The target is the glycerol uptake operon antiterminator regulatory protein from Enterococcus.

Target sequence: MINTHELYEKLELSPVVAAVKNEEELREALTTDVEVVFVLQSHLMQLQDLAEKIKASGKVAILHVDLVKGLSSDESAIDYIKQCTSFDGIISTKSAIVRYAKRQQLLVIQRFFLLDSSALENVERQLLHTEADLVEVLPNVSPKIIKELVKQSRKPLIVGGLIRDKEDIMGALGAGGLAVSTTKGTVWSV

Starting minibinder sequence: MSEKLLAAKGLRIYLRPEHTGDEEHLKEDVRKLLKEIIEDAKKEGKSGKEASKDVLIEAVKKGVKAFGVKIKESFLKKLKYVLKEIE

Here is the predicted structure of the unmutated complex.
């Protein structure tokens, strides 16, 4: 299992994360040079199979734990993922899950949504206190807003959502994002 | 530090100035990466601050090329100028 420093280096090297919603997208992602894969949607019965495929390809496997069908997002789910799967880490929006998963020595990404001005102010406050190894913000807002979030965050920032081409990637990275995540497979080969 | 990782760090030098236009941030980013290159060179028994500056320039070129973007000649001139100002 890789540590936080190794994850940061992989993202510096390969700054496009493949975010996959099904097995077809996973198969496509595994043919590319991406170093990190986010499994965004899954079913409890699939978890170890998905993790094994990603790890067999030499990639980092991260599971969005809040979106596993048949599995409540709680401490027991984290215990199951740690003990029964080869996932390197998890994504969650829930601070309690983030804290618990860190104590279980998983890599942890906390996801934040930028839905409006109120959400932006709340995220800026949460960036000061997050216990995650990285943060992910959605959607890909203007570079000016991303720069401000990077300044507020003590943790490296991943920009997700609305990453559709190289220009979007350049904007997010140039604003100070460590990496981008995208479900758009045509961008995974950059 | 691997050549591939160094090229990735070089790409990020190029990308930040394009979006900010802030020459002081360029100088800070360049100083930080140059320090890493110099420290790596010392571990290998190599020397030469000027050689490390050349390594940095090449990392930027390789990183931008690997990303599939044509590096602006004006950026290369600015990068070389900034490197001359760093003691």
């Amino acid at each position: 299992m890789i540590n936080t420093h190794e994850l940061y280096e992989k993202l510096e090297l390969s700054p496009v994360v493949a975010a996959v919603k099904n097995e077809e997208e996973l198969r496509e992602a595994l043919t590319t040079d991406v170093e990190v894969v986010f499994v965004l949607q899954s079913h409890l019965m699939q978890l170890q199979d998905l993790a094994e495929k990603i790890k067999a390809s030499g990639k980092v496997a991260i599971l969005h734990v809040d979106l596993v069908k048949g599995l409540s997002s709680d401490e027991s789910a984290i215990d199951y993922i740690k003990q029964c799967t080869s996932f390197d880490g998890i994504i969650s929006t829930k601070s309690a899950i983030v804290r618990y998963a860190k104590r279980q020595q998983l890599l942890v990404i906390q996801r934040f949504f930028l839905l409006d001005s109120s959400a932006l102010e709340n995220v800026e406050r949460q960036l000061l206190h997050t216990e995650a190894d990285l943060v992910e913000v959605l959607p890909n807002v203007s570079p000016k807003i991303i720069k401000e979030l990077v300044k507020q965050s003590r943790k490296p920032l991943i920009v997700g959502g609305l990453i559709r081409d190289k220009e979007d990637i350049m904007g997010a990275l140039g604003a100070g994002g460590l990496a981008v995540s995208t479900t758009k497979g045509t961008v995974w080969s950059v | 530090m691997s050549e591939k990782l160094l090229a990735a760090k070089g790409l990020r030098i190029y990308l930040r100035p394009e979006h900010t236009g802030d020459e002081e941030h360029l100088k800070e980013d360049v100083r930080k990466l140059l320090k890493e290159i110099i420290e790596d060179a010392k571990k290998e028994g190599k020397s030469g601050k000027e050689a490390s500056k050349d390594v940095l320039i090449e990392a930027v070129k390789k990183g931008v090329k690997a990303f599939g973007v044509k590096i602006k000649e004006s950026f290369l001139k600015k990068l070389k100028y900034v490197l001359k100002e760093i003691e």

Nothing here is measured in a lab: every structure and every effect on binding is a computed prediction.

## Variant 1: K4M

Is the binder mutation K4M predicted to weaken the starting design's interaction with the target?

Yes, the predicted interaction weakens. K4, in the binder's first helix, rests against target L13, and with methionine there the binder can no longer be placed on the target with confidence. Methionine might seem a natural partner for leucine, so this contact alone does not explain the loss. The starting design remains the template, meaning the best design so far, on which the next variant is built.

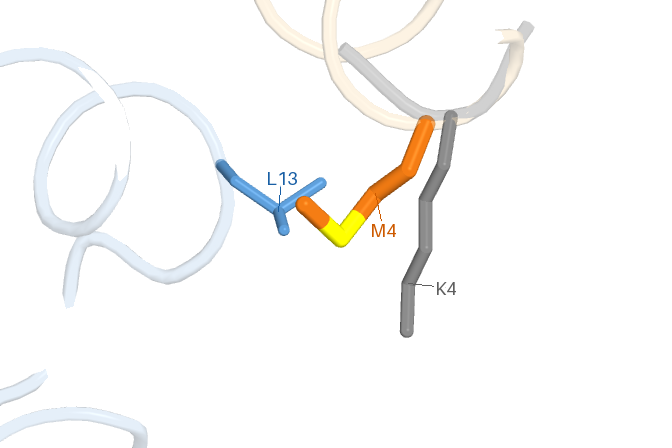
K4M laid onto the template's pose, with the old side chain in gray, the new one in orange and target L13 in blue. Throughout, dashed lines are the polar contacts of just the one model drawn; the text goes by what most predictions agree on, which may be fewer bonds.

## Variant 2: L15W

In terms of predicted binding, is the L15W variant an improvement or a regression relative to the template?

A regression. L15, also in helix 1, lies against the hydrophobic side chains of target M170 and L173. The tryptophan variant has no reliable bound arrangement. Tryptophan is hydrophobic too, so the likely difficulty is fitting its large double ring into a space that suits leucine. The template keeps L15.

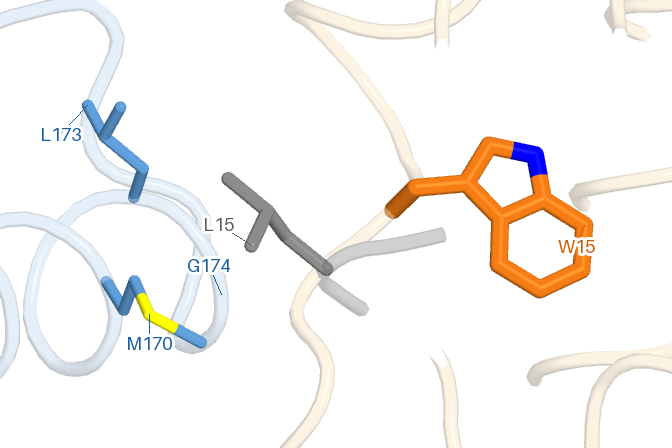
L15W superimposed on the template's pose, with target M170, L173 and G174.

## Variant 3: R12N

Assume R12N is introduced. Is binding to the target predicted to drop?

Yes, it is predicted to drop. From helix 1, binder R12 hydrogen-bonds to the backbone of target loop residues G177 and L178. With asparagine, the binder's placement becomes uncertain. Asparagine can also donate hydrogen bonds, but it is probably too short to reach this loop. R12 stays.

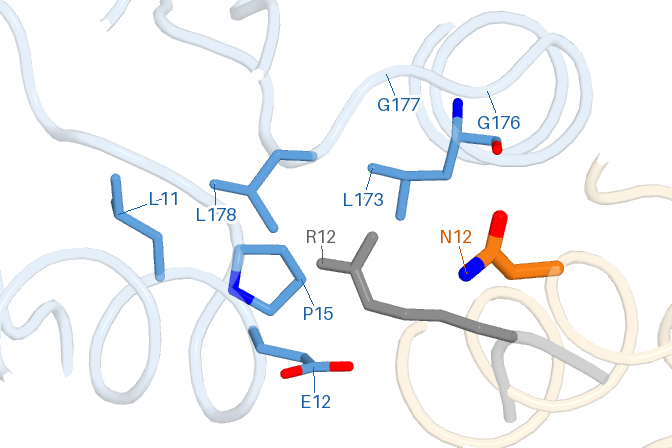
R12N, with target residues including L11, E12, G177 and L178.

## Variant 4: H25E

Does H25E weaken the modelled interaction between the binder and the target?

No, the modelled interaction tightens. H25, in the binder's second helix, has no consistent contact with the target, whereas E25 forms a salt bridge with target K147. Placing a negative charge within reach of this lysine is the likely source of the gain. H25E is carried into the template.

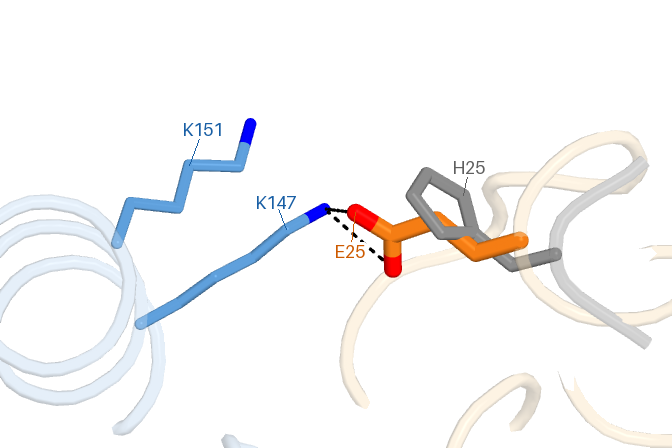
H25E, with target K147 and K151.

## Variant 5: P17F

Is the P17F variant expected to bind better or worse than the template?

It is expected to bind better. Neither proline nor phenylalanine at this helix 1 position makes a lasting contact with the target. Nearby, however, binder H19 leaves target M170 and gains contacts with target P143 and A175. Proline lacks the backbone NH that a regular helix uses for hydrogen bonding, so replacing it may let this stretch settle differently. Whether phenylalanine itself matters is untested. P17F joins H25E in the template.

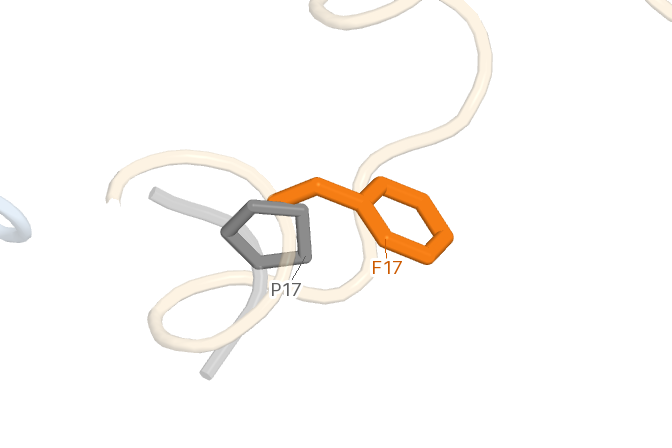
P17F, with no target residue close enough to be drawn.

## Variant 6: R12L

Suppose the template receives R12L. Is binding predicted to fall?

Yes, it is predicted to fall steeply. In this template, binder R12 hydrogen-bonds to the backbone of target L11, E12, G177 and L178, and also leans against E12 and L178. The leucine variant yields no trustworthy model of the complex. Leucine suits a helix, but its side chain cannot make hydrogen bonds, which suggests that nonpolar contact is no substitute for arginine's polar tip. The template keeps R12.

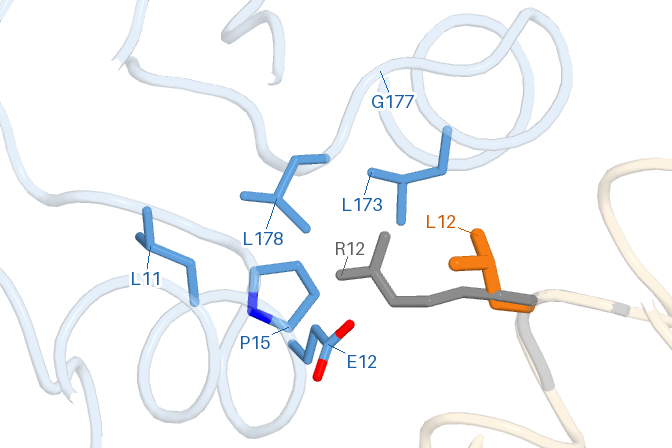
R12L, with target L11, E12, P15, L173, G177 and L178.

## Variant 7: L15F

Is L15F expected to loosen the binder's hold on the target?

Yes, the predicted hold is far weaker. F15 touches target M170 and L173, just as L15 does. The differences lie elsewhere along helix 1: binder L5 trades target E9 for E12, and binder T20 loses its contact with target K147. One reading is that the rigid ring fits only by nudging the helix, so keeping the same local partners does not guarantee an equally good fit. L15 is retained.

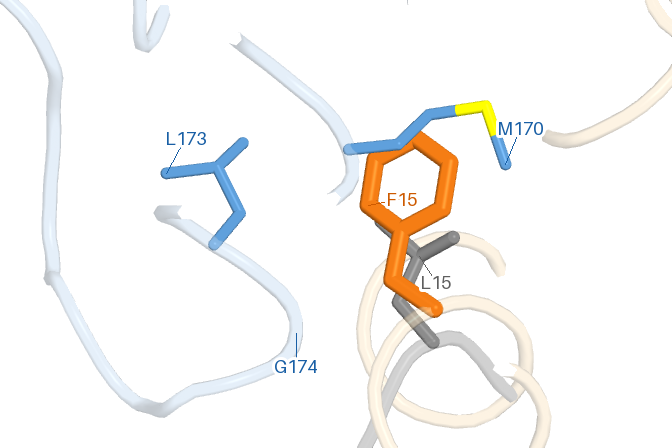
L15F, with target M170, L173 and G174.

## Variant 8: F67E

For computed binding, is the F67E variant a step forward or a step back?

A large step back. F67, in the binder's third helix, makes a backbone hydrogen bond to target K166 and sits against K166 and M170. E67 keeps these contacts and adds a salt bridge with K166, but binder V69 loses touch with target M170. The new charge pair apparently cannot make up for removing an aromatic ring and disturbing the hydrophobic cover over that methionine. F67 stays.

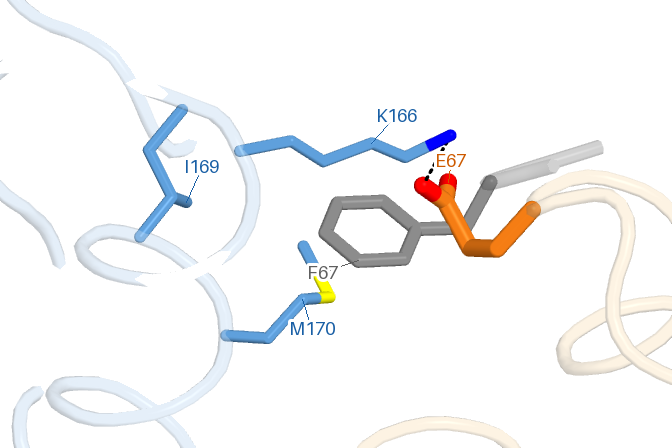
F67E, with target K166, I169 and M170.

## Variant 9: V69F

If V69F is introduced, is binding predicted to decline?

Yes, a large decline is predicted. V69, in a binder loop just past helix 3, contacts target M170, and so does F69. The contacts therefore do not explain the result, though a bulky ring may be hard to accommodate where a compact valine fits. The template is unchanged.

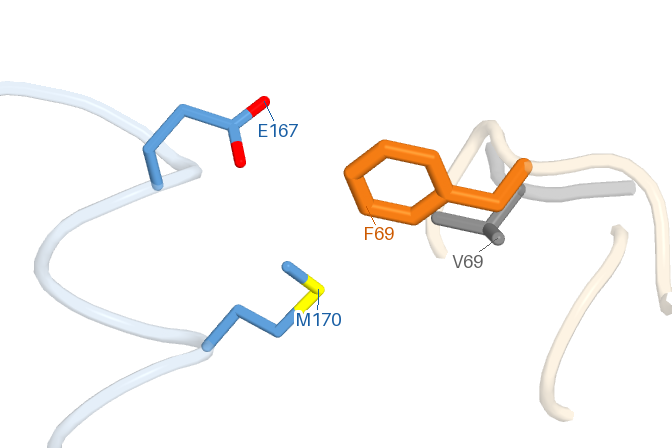
V69F, with target E167 and M170.

## Variant 10: L5R

Does L5R weaken the predicted interaction?

Yes, it is predicted to weaken it. Binder L5, early in helix 1, lies against target E9, while R5 only grazes target E9 and L13. Although arginine and glutamate carry opposite charges, no salt bridge appears. The mutation seems to give up close packing for little in return, and L5 stays.

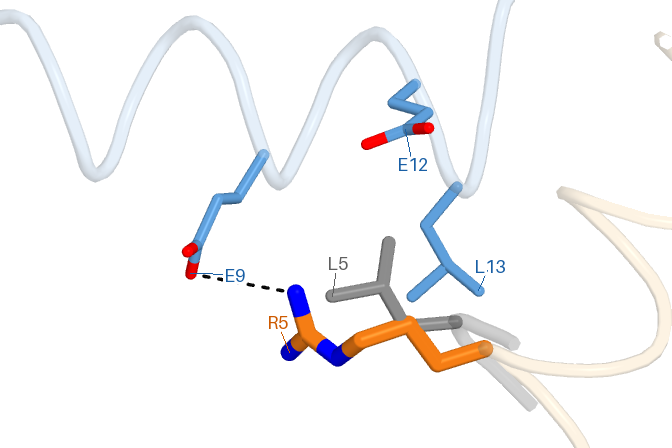
L5R, with target E9, E12 and L13.

## Variant 11: H19L

In terms of predicted binding, does the H19L variant improve on the template or fall behind it?

It improves on it. Histidine and leucine at this helix 1 position touch the same target residues, P143, G174 and A175. That surface is largely nonpolar, with no side chain able to hydrogen-bond to histidine, so leucine plausibly matches it better. Binder L5 also gains a contact with target E12, which may contribute. The template now carries P17F, H19L and H25E.

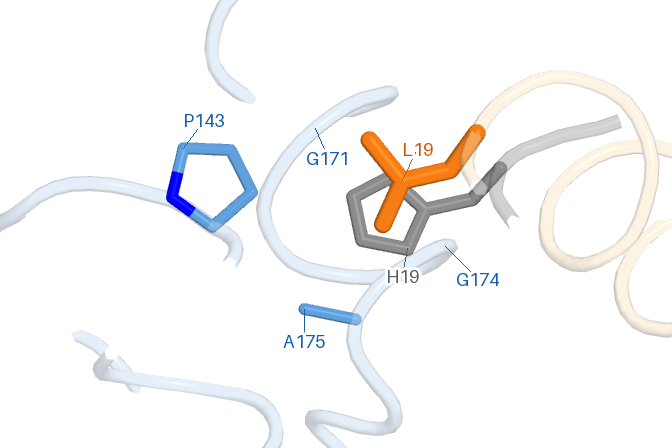
H19L, with target P143, G171, G174 and A175.

## Variant 12: R12I

Assume R12I is made in this template. Is binding predicted to drop?

Yes, it is predicted to drop sharply. Isoleucine cannot reproduce the hydrogen bonds from binder R12 to the backbone of target L11, E12, G177 and L178, and the variant has no dependable position on the target. Together with the asparagine and leucine results, this suggests that the site needs both length and hydrogen-bond donors. R12 is kept.

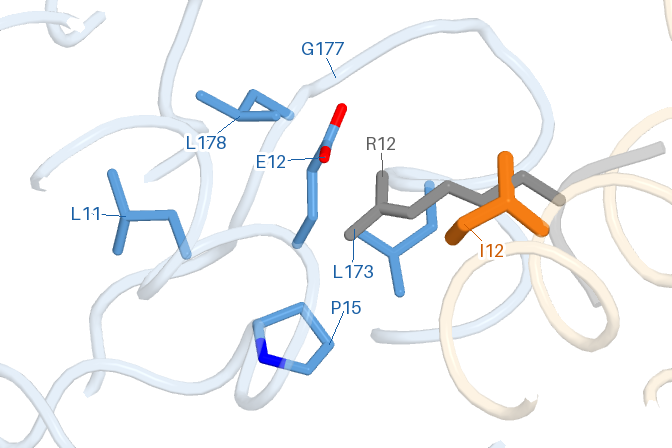
R12I, with target L11, E12, P15, L173, G177 and L178.

## Variant 13: T20N

Is T20N computed to weaken the interaction with the target?

No, the computed interaction is essentially unaffected. Binder T20, in helix 1, rests against target K147, and N20 hydrogen-bonds to that lysine instead. The two contacts may be worth about the same, perhaps because a hydrogen bond near the surface has to compete with water. With no clear gain, the template keeps T20.

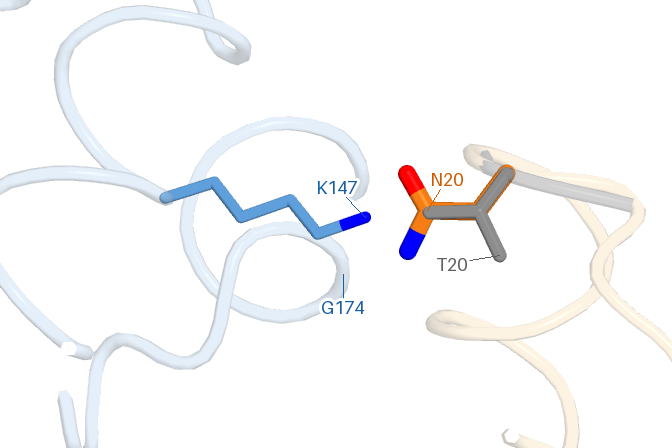
T20N, with target K147 and G174.

## Variant 14: V69A

Is the V69A variant an improvement or a regression in modelled binding?

A regression. Valine in this binder loop reaches target M170, but the smaller alanine has no persistent target contact. Neighbouring binder G68 gains a backbone hydrogen bond to target K166, which apparently does not offset the lost hydrophobic contact. V69 stays.

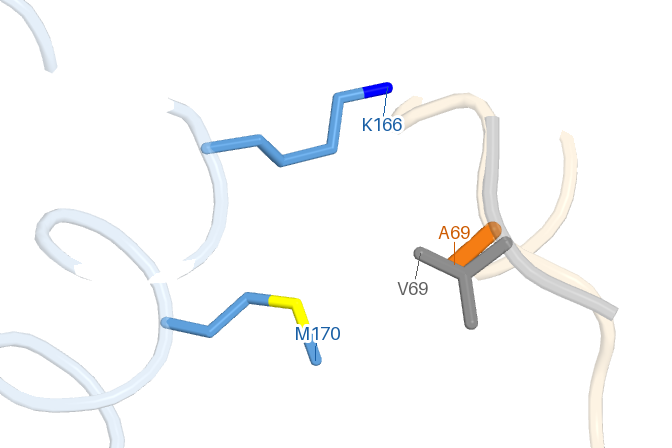
V69A, with target K166 and M170.

## Variant 15: V69F with L19 present

Suppose V69F is introduced now that the template includes H19L. Is binding predicted to fall?

Yes, the predicted fall is again large. Binder F69 keeps valine's contact with target M170 and adds one with target K166, so no lost contact accounts for the result. Since alanine also fares worse than valine, the position seems to need a side chain large enough to reach M170 without crowding its surroundings. The template keeps V69.

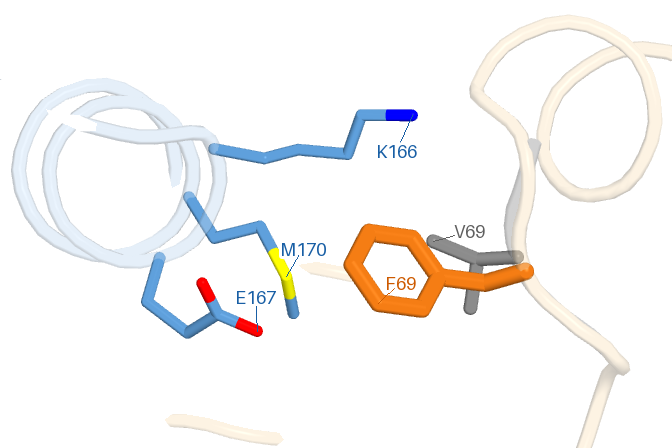
V69F, with target K166, E167 and M170.

## Variant 16: K4L

Is K4L predicted to weaken the interaction between the binder and the target?

Yes, the predicted interaction is far weaker. Binder K4 only brushes target L13 in this template, yet with leucine there no convincing bound arrangement emerges. So faint a contact does not explain the effect. Methionine and leucine both remove a positive charge and add hydrophobic surface near the start of helix 1, and either change could matter. K4 stays.

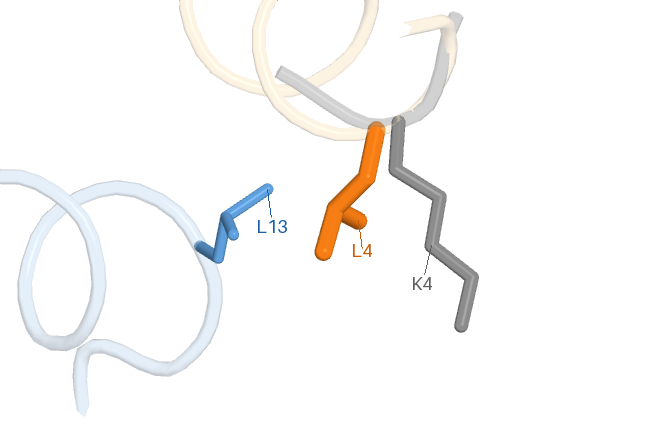
K4L overlaid on the template's pose, with target L13.

## What the predictions favor

The best design of the series carries P17F, H19L and H25E. It ranks far above the starting design in predicted binding, and its interface is modelled with confidence.

Final sequence: MSEKLLAAKGLRIYLRFELTGDEEELKEDVRKLLKEIIEDAKKEGKSGKEASKDVLIEAVKKGVKAFGVKIKESFLKKLKYVLKEIE

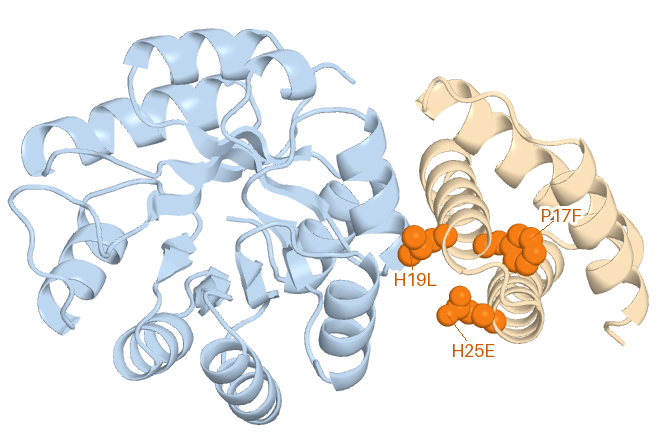
The whole final complex, with the target in pale blue, the binder in pale orange and the side chains that differ from the start as orange spheres.

The predictions favor a binder whose first helix carries most of the interface. Position 12 calls for arginine, which reaches the backbone of two separate target segments, L11–E12 and G177–L178. Leucine is preferred at position 15 against target M170 and L173, at position 19 against target P143, G174 and A175, and at position 5 against target E9, E12 and L13. Binder A8 touches target L13 and binder K9 forms a salt bridge with target E12, though neither is varied here.

Beyond that helix, the predictions favor glutamate at binder position 25 to pair with target K147, and phenylalanine at 67 with valine at 69 to cover target M170. Positions with little or no contact count as well: lysine is preferred at 4, and phenylalanine over proline at 17. Position 20 accepts threonine or asparagine about equally.

The changes to avoid in the binder are shorter or nonpolar side chains at 12, aromatic rings at 15 or 69, alanine at 69, and hydrophobic replacements for K4. The predictions also disfavor trading hydrophobic packing for a charge, as in L5R and F67E, even when the target offers an opposite charge nearby.